The surface this binder covers on DddL, a putative dimethylsulfoniopropionate lyase from Cereibacter sphaeroides, combines a helical face, short stretches of strand and several loops. It is largely polar, with basic and acidic side chains interspersed with a few hydrophobic ones.

Target sequence: MHSLSERVEQLRLNDCPDWLYLLHEFDALYRQGSDGGSRPIRTHRKRVRDSLALIVEANPAVNDRPPEVKPVTAHLGRALDLGERGAVQGMSRALARVAGRLTWEYGYEKVPKALARKYAYCEILGPRGPICAERLILGFVLFAPSTTYPQHSHKDIEESYISVAGAWSENDAAVHAPGSLILNRPGLEHRITTGDLSPCLLAYAWTGSEERLNQPGMKLSSPRKARIEKGI

The binder is an antibody Fv, starting from: VH: EVQLVQSGAEVKKPGESLKISCKASGYSFTSYWINWVRQMPGKGLEWMGRIYPGDSDTRYAGKFKDQVTISADKSISTAYLQWSSLKASDTAMYYCARLYDYSGYFDYWGQGTLVTVSS VL: DIQMTQSPSSLSASVGDRVTITCRASQDISNYLNWYQQKPGKAPKLLIYDASNLETGVPSRFSGSGSGTDFTFTISSLQPEDIATYYCQQYDNLPYTFGQGTKVEIK

Backbone model:
Amino acid sequence: MHSLSERVEQLRLNDCPDWLYLLHEFDALYRQGSDGGSRPIRTHRKRVRDSLALIVEANPAVNDRPPEVKPVTAHLGRALDLGERGAVQGMSRALARVAGRLTWEYGYEKVPKALARKYAYCEILGPRGPICAERLILGFVLFAPSTTYPQHSHKDIEESYISVAGAWSENDAAVHAPGSLILNRPGLEHRITTGDLSPCLLAYAWTGSEERLNQPGMKLSSPRKARIEKGI
Amino acid sequence: EVQLVQSGAEVKKPGESLKISCKASGYSFTSYWINWVRQMPGKGLEWMGRIYPGDSDTRYAGKFKDQVTISADKSISTAYLQWSSLKASDTAMYYCARLYDYSGYFDYWGQGTLVTVSS
Amino acid sequence: DIQMTQSPSSLSASVGDRVTITCRASQDISNYLNWYQQKPGKAPKLLIYDASNLETGVPSRFSGSGSGTDFTFTISSLQPEDIATYYCQQYDNLPYTFGQGTKVEIK
Repeated sequence: MHSLSERVEQLRLNDCPDWLYLLHEFDALYRQGSDGGSRPIRTHRKRVRDSLALIVEANPAVNDRPPEVKPVTAHLGRALDLGERGAVQGMSRALARVAGRLTWEYGYEKVPKALARKYAYCEILGPRGPICAERLILGFVLFAPSTTYPQHSHKDIEESYISVAGAWSENDAAVHAPGSLILNRPGLEHRITTGDLSPCLLAYAWTGSEERLNQPGMKLSSPRKARIEKGI
Repeated sequence: EVQLVQSGAEVKKPGESLKISCKASGYSFTSYWINWVRQMPGKGLEWMGRIYPGDSDTRYAGKFKDQVTISADKSISTAYLQWSSLKASDTAMYYCARLYDYSGYFDYWGQGTLVTVSS
Repeated sequence: DIQMTQSPSSLSASVGDRVTITCRASQDISNYLNWYQQKPGKAPKLLIYDASNLETGVPSRFSGSGSGTDFTFTISSLQPEDIATYYCQQYDNLPYTFGQGTKVEIK
């Protein structure tokens, strides 16, 4: 076997079936969904899946984080219920098994009050854990109904979103169905608008080198732009 | 269409200053890193550094730090590579290149600027 | 700095031959490796990104494989227009570094 530990207390991914199950659902989400998508999307899906496979094979450390809630997390139960009835029900079931252990956060020093009530994100795999990784970040973003999430800048990270539950649009374009992937490309303004009736839950992935994914250096846009998002 | 157009060839003497340019078009200049790559005669490619024009975040390879200055003027979509005092060993072809979508590969290259430094 | 070592430094082959170039990194770089072609007097051109993905418009005779520290670039059937120098490049960490290049010629 491969794991050598000086301390009995260090959990590894293979000791954590609920986390492993959630990662299997992430792999399925990136394998399926939009098989035909554009070449940049197909390349990104492969990049995420290849990176995840290498991470899982390495049996990484799992470090507990204190659970944290935010105002928007009151919507999580409804979002999971909606997702279980939809095309990506496996993901919703997997997330439900760990929902009480999630650390919801904003990621920036300062977040506008209006936005702070309407969104939060949680990392499940990445430099901050709980599943430790240096070259991939996976997580979820939860939006309240009737949320406009402002444009954001990602100068050093390739990022995607896949809808798990709820309806949303990007830059006032067509509404995205669950399972559809949006690739955040440099130079494009990105504004997410959620529907009026239900919350929206997105899975996200960030790919990049260790240096890029560990940097905290995302700058907030000017106040004239839409509400500031953090570098999720 | 994306284009990077570099300034013309330069013939200089040791000790002279020089600023060469890379003008970008066909994309949002402030949203992609611009990199500089050196190729000495008959040699391979060496990454010199990069700049993010949106906020002027600038990174250098160690051997070029304090040897050159990388800058950008976003009002005219132009990146620059600059020497305060050229050496004969600075004789090389210099390329600018755009970094694709933070993915670490260079998808568009300028045509190159040949810099010749000799007495 | 991550050192990239290409092998061979040059080769000569006949049209139709299978050509293989290797690239070794001094540390694990996952799949963060690209391959470029540079013809004389021209800027480099990206052929393969992330070890194995063919760039748009690049002929299918070009391929790449590997992860970690050992990578391979292959031309399945060498053509006259493939005369060039080929470079690997890692982007896992700054500074970005290139292999020393492999010059490919036709016999």

Nothing here is measured: all structures and binding effects are computational predictions. Numbering is sequential along each chain. Binder residues are marked heavy or light, and each round is compared with the parent sequence, the best design so far.

Round 1. The model suggests that heavy R59N and S103E with light Y96L leave affinity where it was. Neither this variant nor the starting design can be placed reliably on the target, so there are no contacts to compare. The parent sequence stands.

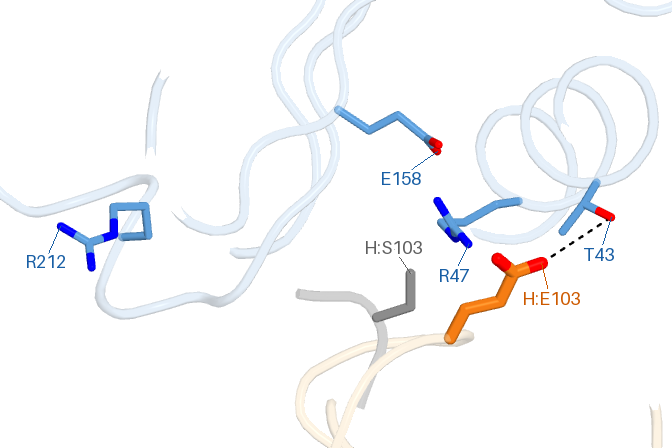
Heavy S103E near target Arg47, Glu158 and Arg212, with the old side chain gray, the new one orange and target residues blue. Throughout, dashed lines are the polar contacts of just the one model drawn; the text counts only contacts that most of the models share.

Round 2. With heavy R59N and Y105W plus light Y96L, the binder is predicted to grip the target just as poorly. The set, which enlarges a ring in CDR-H3, yields no settled binding mode and is dropped.

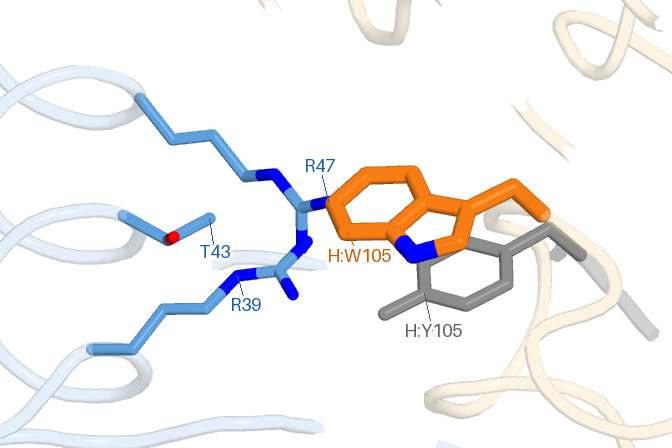
Heavy Y105W with target Arg39, Thr43 and Arg47.

Round 3. Status of heavy R59N and L99G with light Y96W: predicted affinity stays at the same poor level. Removing a side chain in CDR-H3 while enlarging one in CDR-L3 leaves the placement uncertain. Nothing is kept.

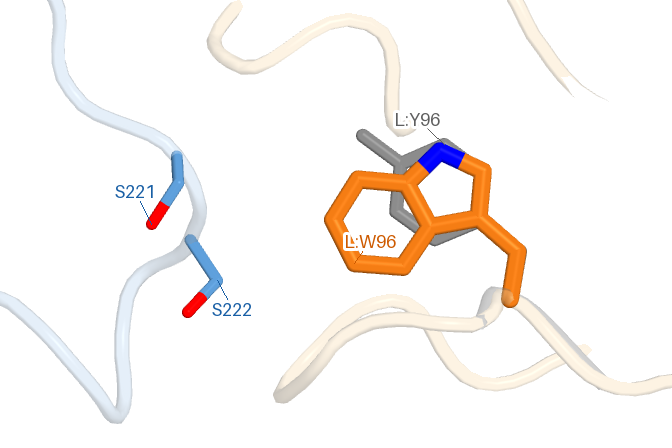
Light Y96W near target Ser221 and Ser222, with the old binder laid onto the new pose.

Round 4. Computed binding verdict on heavy D101S and S103Q with light Y49H: steady, and still poor. These polar swaps in CDR-H3 and the light framework define no trustworthy interface and are discarded.

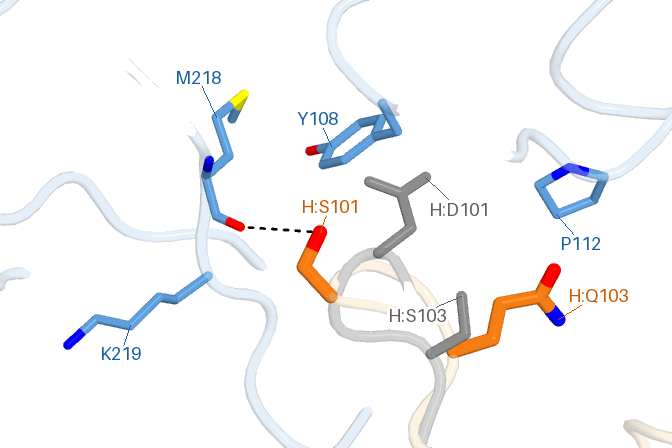
Heavy D101S and S103Q near target Tyr108, Met218 and Lys219, with the old binder laid onto the new pose.

Round 5. The variant with heavy R59N and S103G plus light Y96L is expected to bind about as poorly as the parent sequence. Glycine allows more backbone freedom, but no convincing orientation emerges, and the starting design remains.

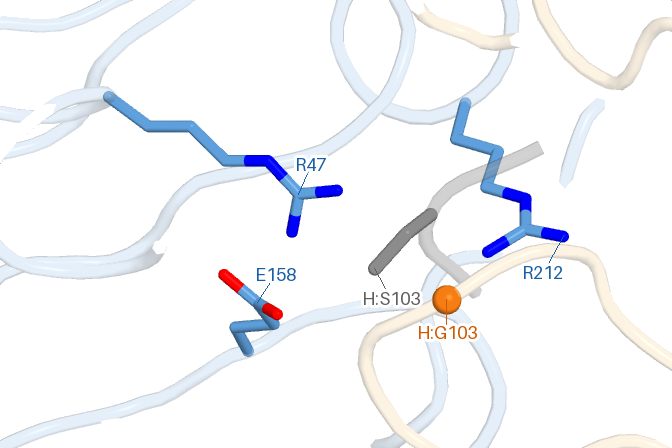
Heavy S103G with target Arg47, Glu158 and Arg212.

Round 6. Quick pass on heavy R59N, Y102S and S103W with light L94R: the set helps predicted binding, and a defined interface appears. In CDR-H3, heavy Ser102 rests against target Pro186. Heavy Trp103 lies over target Thr207, Gly208 and Ser209, small residues that leave room for a broad ring, while its backbone hydrogen-bonds to target Arg47. In CDR-L3, light Arg94 forms a salt bridge with target Glu211, which leucine cannot do. Heavy Asn59, in CDR-H2, makes no lasting contact. All four edits enter the parent sequence, their separate shares unresolved.

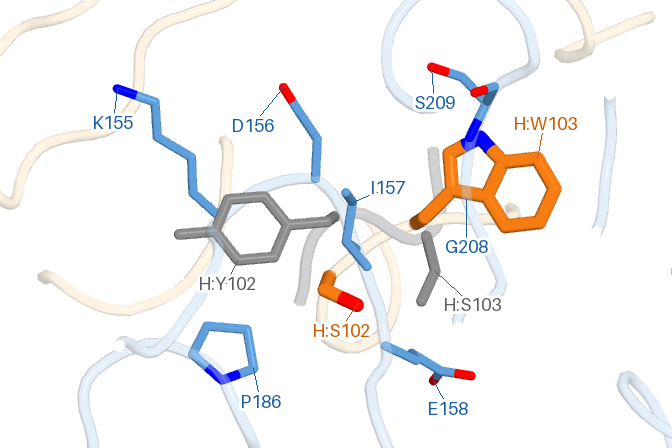
Heavy Y102S and S103W with target Asp156, Pro186, Gly208 and Ser209.

Round 7. The model suggests that heavy S102Y leaves affinity lower than before. Serine sits against target Pro186, whereas with tyrosine restored the whole binder loses its defined placement. This lone reversal shows that the position matters, probably because a rigid ring fits badly there. Serine stays.

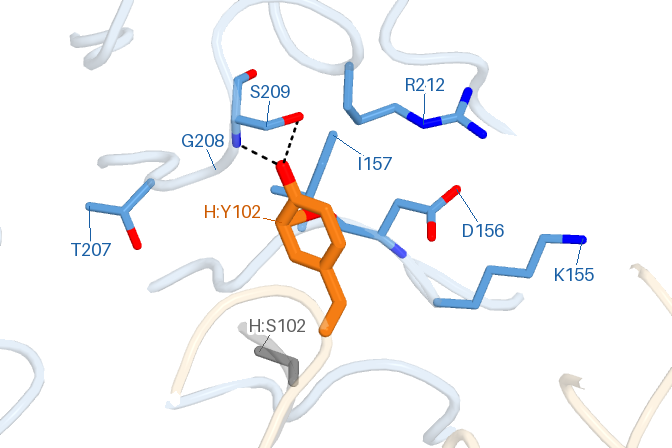
Heavy S102Y with target Lys155, Asp156 and Ile157.

Round 8. With heavy S102N and G104N plus light S30W, N31Y and Y96W, the binder is predicted to grip the target better. Heavy Asn102 keeps the contact with target Pro186 and adds a hydrogen bond to the backbone of target Lys155. Heavy Asn104 leans on target Arg47, which glycine only grazes.

In CDR-L1, light Trp30 keeps serine's contact with target Arg135 and spreads onto target Ser51, Leu54 and Ile55. Where light Asn31 meets only target Leu54, tyrosine also covers target Arg47, Asp50 and Ser51, hydrogen-bonding to that serine and to the arginine's backbone. Aromatic cover plausibly suits this partly hydrophobic helix, though no edit is isolated. Light 96 makes no persistent contact either way, and heavy Tyr100 slips off target Thr43. All five edits carry forward.

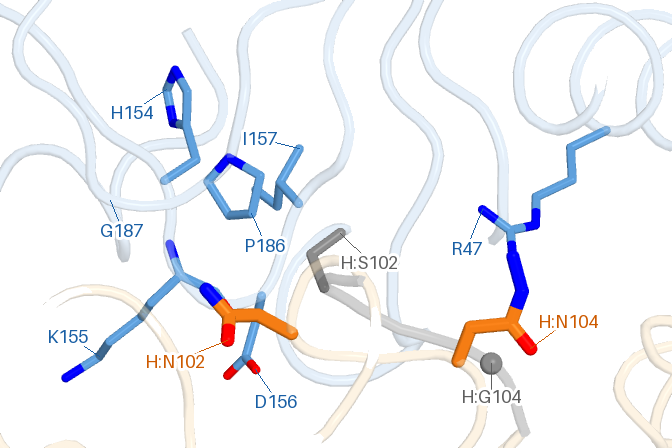
Heavy S102N and G104N with target Arg47, Lys155 and Pro186.

Round 9. Status of heavy Y100W and N102A: predicted affinity diminished versus the parent sequence. Heavy Trp100 turns tyrosine's glancing contacts into packing against target Pro40 and Thr43, and its backbone bonds to target Arg185. Heavy Ala102 touches target Asp156 and Pro186 but gives up the bond to the target Lys155 backbone. Despite some new packing elsewhere, heavy Trp33 loses its hydrogen bond to target Asp156 and heavy Asn104 leaves target Arg47. These losses may outweigh the gains, and neither edit is kept.

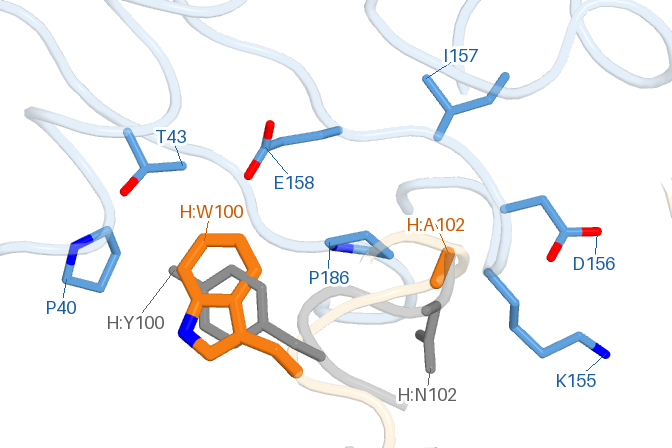
Heavy N102A and Y100W with target Pro40, Thr43, Asp156 and Pro186.

Round 10. Computed binding verdict on heavy Y100W, N102S and Y108S: about steady. Heavy Trp100 again meets target Pro40 and Thr43, heavy Ser102 trades asparagine's contacts for packing against target Asp156, and heavy 108 stays out of steady contact. Heavy Trp103 gains a bond to the target Asp156 backbone, while heavy Trp33 and light Tyr32 lose hydrogen bonds. The exchanges appear to cancel, and the parent sequence is unchanged.

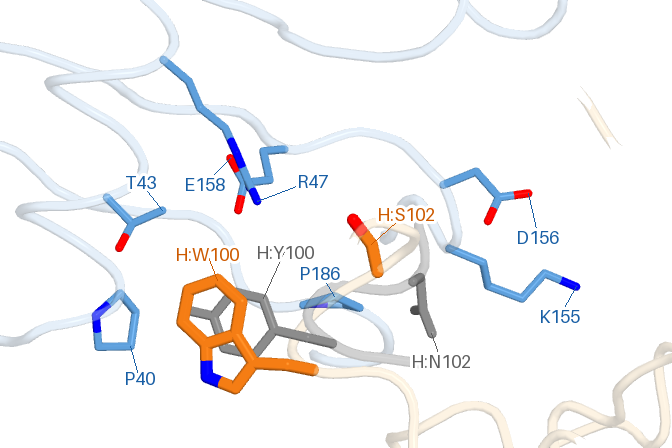
Heavy N102S and Y100W with target Pro40, Thr43 and Asp156.

Round 11. The variant with heavy N102S and light N53Y is predicted to bind far worse. In the parent sequence, heavy Asn102 bonds to the target Lys155 backbone and light Asn53, in CDR-L2, rests on target Lys46. The variant has no dependable placement and is dropped. Since serine at heavy 102 is tolerated in earlier rounds, the bulky light Tyr53 is the likelier cause.

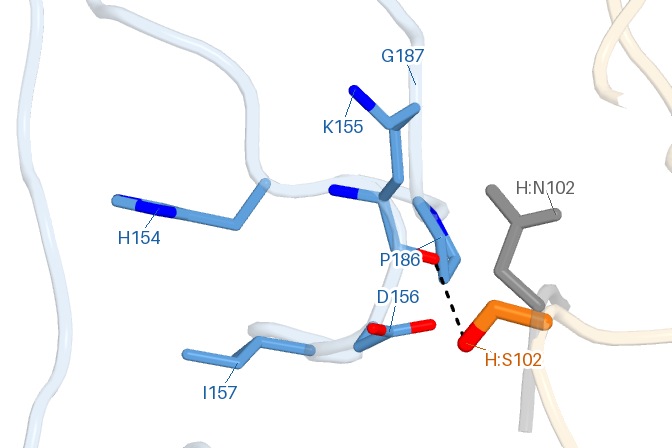
Heavy N102S with target Lys155, Asp156 and Pro186.

Round 12. Quick pass on heavy N102D and N104S: the pair hurts predicted binding. Heavy Asp102 stays against target Pro186, but its hydrogen bond moves from the backbone of target Lys155 to that of Asp156. Heavy Ser104 replaces packing against target Arg47 with a hydrogen bond, and heavy Trp33 loses its bond to target Asp156. A carboxylate beside that acidic target residue may be unfavorable. The pair is set aside.

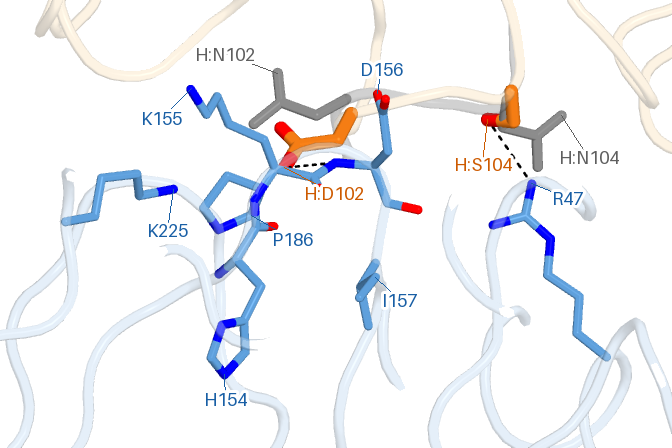
Heavy N102D and N104S with target Arg47, Lys155 and Asp156.

Round 13. The model suggests that heavy R98K, N102K and N104S leave affinity far higher than before. Heavy Lys102 reaches beyond asparagine, lying along target His154 through Ile157 and against Pro186. It hydrogen-bonds to target Ser153 and to the backbones of target His154, Ile157 and Asn184, as suits a flexible chain tipped with a donor group. Heavy Ser104 again bonds to target Arg47, while heavy 98 has no stable contact before or after. Because heavy Ser104 is also present in round 12, heavy Lys102 is the likeliest source of the gain, although heavy Lys98 could act indirectly. All three join the parent sequence.

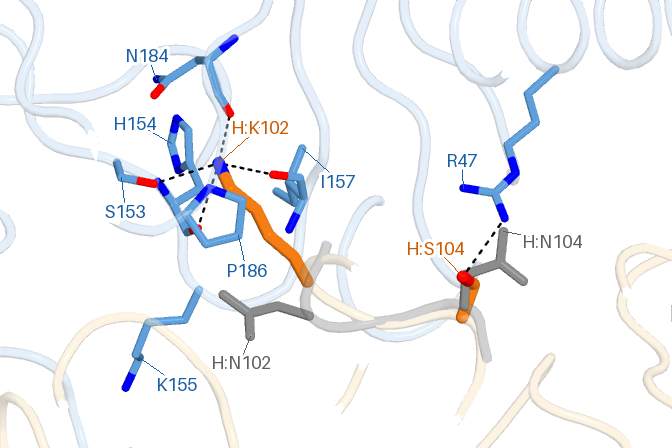
Heavy N102K and N104S with target Arg47, Ser153, His154, Ile157 and Asn184.

Round 14. With heavy K102F plus light W30Q and D92N, the binder is expected to grip far worse, and its position becomes uncertain. Phenylalanine cannot supply lysine's hydrogen bonds, glutamine offers less cover for target Leu54 and Ile55, and light Asn92 lacks the charge that pairs with target Arg135. Any relief of repulsion from nearby target Glu210 seems insufficient. None is kept.

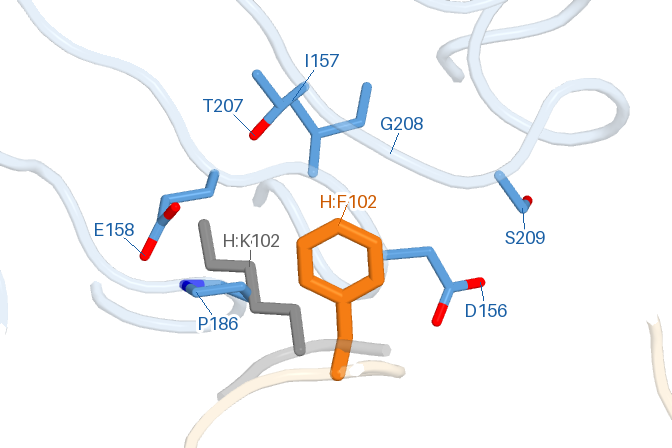
Heavy K102F with target Asp156, Ile157 and Pro186.

Round 15. Status of heavy Y32L, N59W and W103T with light W30E: predicted affinity greatly diminished, with the binder shifted on the target. In CDR-H1, heavy Leu32 loses tyrosine's contact with target Pro186, while heavy 59 remains disengaged. Heavy Thr103 leaves target Thr207 through Ser209 and touches target Asp156, Ile157 and Pro186. Light Glu30 gains a salt bridge with target Arg135 but uncovers target Ser51 and Ile55. The bridge between heavy Asp101 and target Arg47 also breaks. New CDR-H1 contacts with target Gly187 and Ile232 apparently cannot compensate, so the parent sequence stands.

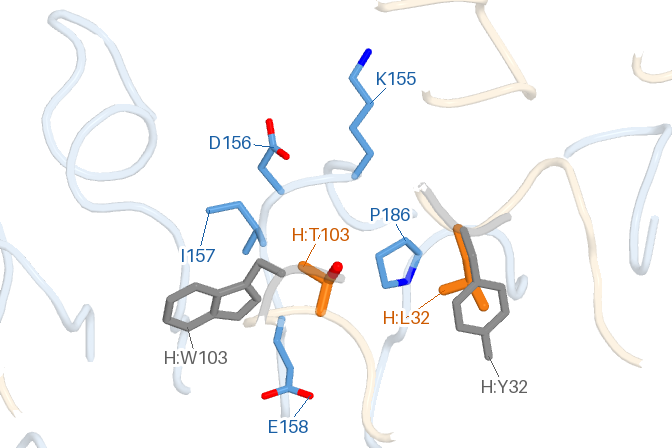
Heavy W103T and Y32L near target Asp156, Ile157 and Pro186, with the old binder laid onto the new pose.

Round 16. Computed binding verdict on heavy R50Y, Y100W and K102S with light S52D: slightly improved. Heavy Trp100 settles against target Arg39, Pro40, Thr43 and Arg185, a patch tyrosine only skims, and its backbone bonds to target Arg185. Light Asp52 gives an idle CDR-L2 position a salt bridge with target Lys46. In exchange, heavy Tyr50 forfeits the CDR-H2 bridge to target Asp156, and heavy Ser102 covers less than lysine, though it still bonds to the backbones of target His154 and Ile157. These trades may explain the small margin. All four edits carry forward.

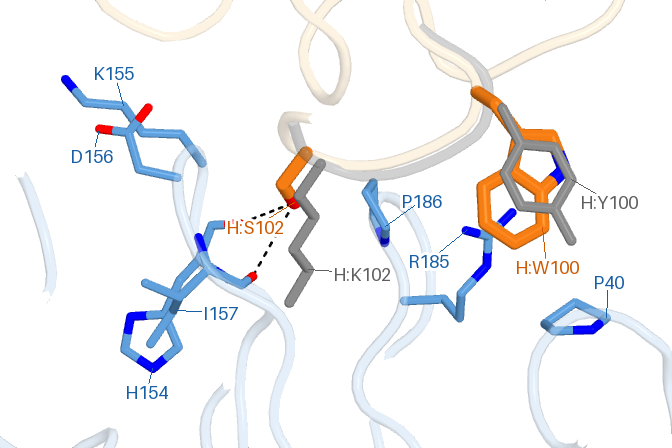
Heavy K102S and Y100W with target Pro40, His154, Ile157 and Arg185.

Round 17. The variant with heavy W103Y plus light W30Q and D50E is predicted to bind far worse, with no reliable orientation. It shrinks the ring over target Thr207 through Ser209, removes the ring on target Leu54 and Ile55, and lengthens the acid paired with target Arg47. Any of these could be responsible, and all are discarded.

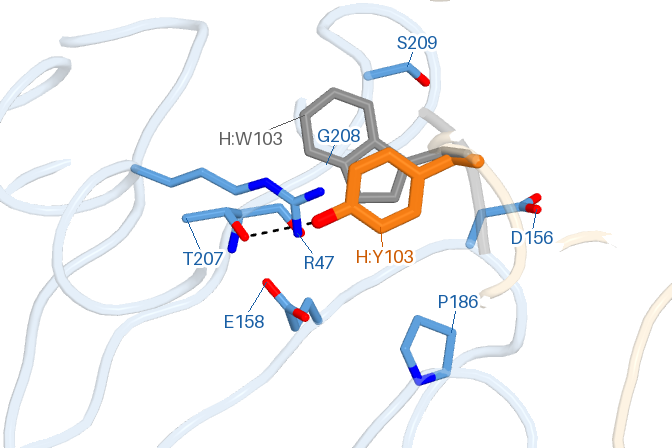
Heavy W103Y with target Thr207, Gly208 and Ser209.

Round 18. Quick pass on heavy S104W and light Y31D: the pair badly hurts predicted binding and leaves no clear binding mode. Tryptophan may crowd the spot where heavy Ser104 bonds to target Arg47. Light Asp31 removes tyrosine's broad contact with the helix and could repel target Asp50. The parent sequence is retained.

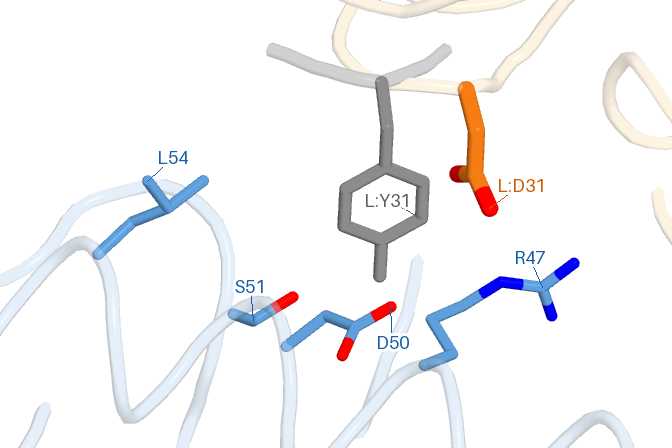
Light Y31D with target Arg47, Asp50, Ser51 and Leu54.

Round 19. The model suggests that heavy S31N, Y50R, Y105H and Y108S leave affinity slightly higher than before. Heavy Asn31 extends serine's contact with target Pro186 to Gly187, and heavy Arg50 restores the salt bridge with target Asp156. Heavy His105 gives up tyrosine's hydrogen bond to target Arg39 and only brushes target Arg47, but light Tyr49 now bonds to target Arg39. Heavy 108 still has no lasting contact. The restored charge pair is a plausible contributor, and all four edits are kept.

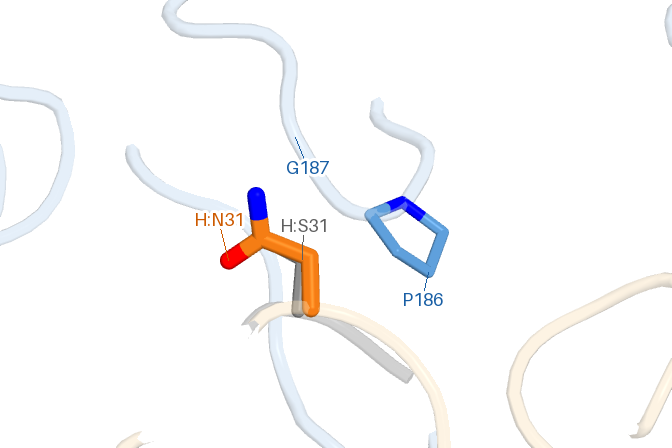
Heavy S31N with target Pro186 and Gly187.

The round 19 design is the best overall, with a confidently modelled interface and far better predicted binding than the start. Its sequence: VH: EVQLVQSGAEVKKPGESLKISCKASGYSFTNYWINWVRQMPGKGLEWMGRIYPGDSDTNYAGKFKDQVTISADKSISTAYLQWSSLKASDTAMYYCAKLWDSWSHFDSWGQGTLVTVSS VL: DIQMTQSPSSLSASVGDRVTITCRASQDIWYYLNWYQQKPGKAPKLLIYDADNLETGVPSRFSGSGSGTDFTFTISSLQPEDIATYYCQQYDNRPWTFGQGTKVEIK

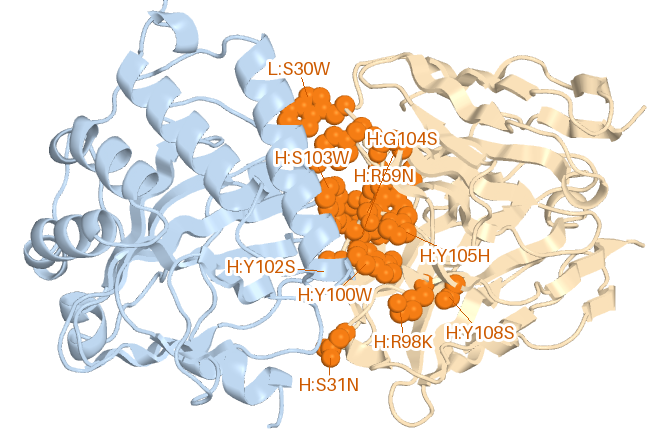
The whole final complex, with the target pale blue, the binder pale orange and side chains that differ from the start as orange spheres.

The predictions favor broad aromatic side chains on several target patches: light Trp30 and Tyr31 on the helix around Ser51 and Leu54, heavy Trp103 over Thr207 through Ser209, and, on more mixed evidence, heavy Trp100 on Pro40 and Thr43. Heavy 102 does best with a nonaromatic hydrogen-bond donor, such as serine or lysine, facing target His154 through Ile157. Heavy 104 suits a small polar residue beside target Arg47.

Around these, the models favor matched charges. Heavy Asp101 and light Asp50 pair with target Arg47, light Asp52 with target Lys46, light Glu55 with target Arg39, light Asp92 with target Arg135, and heavy Asp55 and Asp57 with target Lys155. Heavy Arg50 and light Arg94 answer target Asp156 and Glu211, respectively.

The clearest thing to avoid is an aromatic ring at heavy 102, where tyrosine alone lowers predicted binding. On the less certain evidence of grouped edits, the predictions also disfavor acids at heavy 102 or light 31, bulky rings at heavy 104 or light 53, and replacing the tryptophans at heavy 103 and light 30.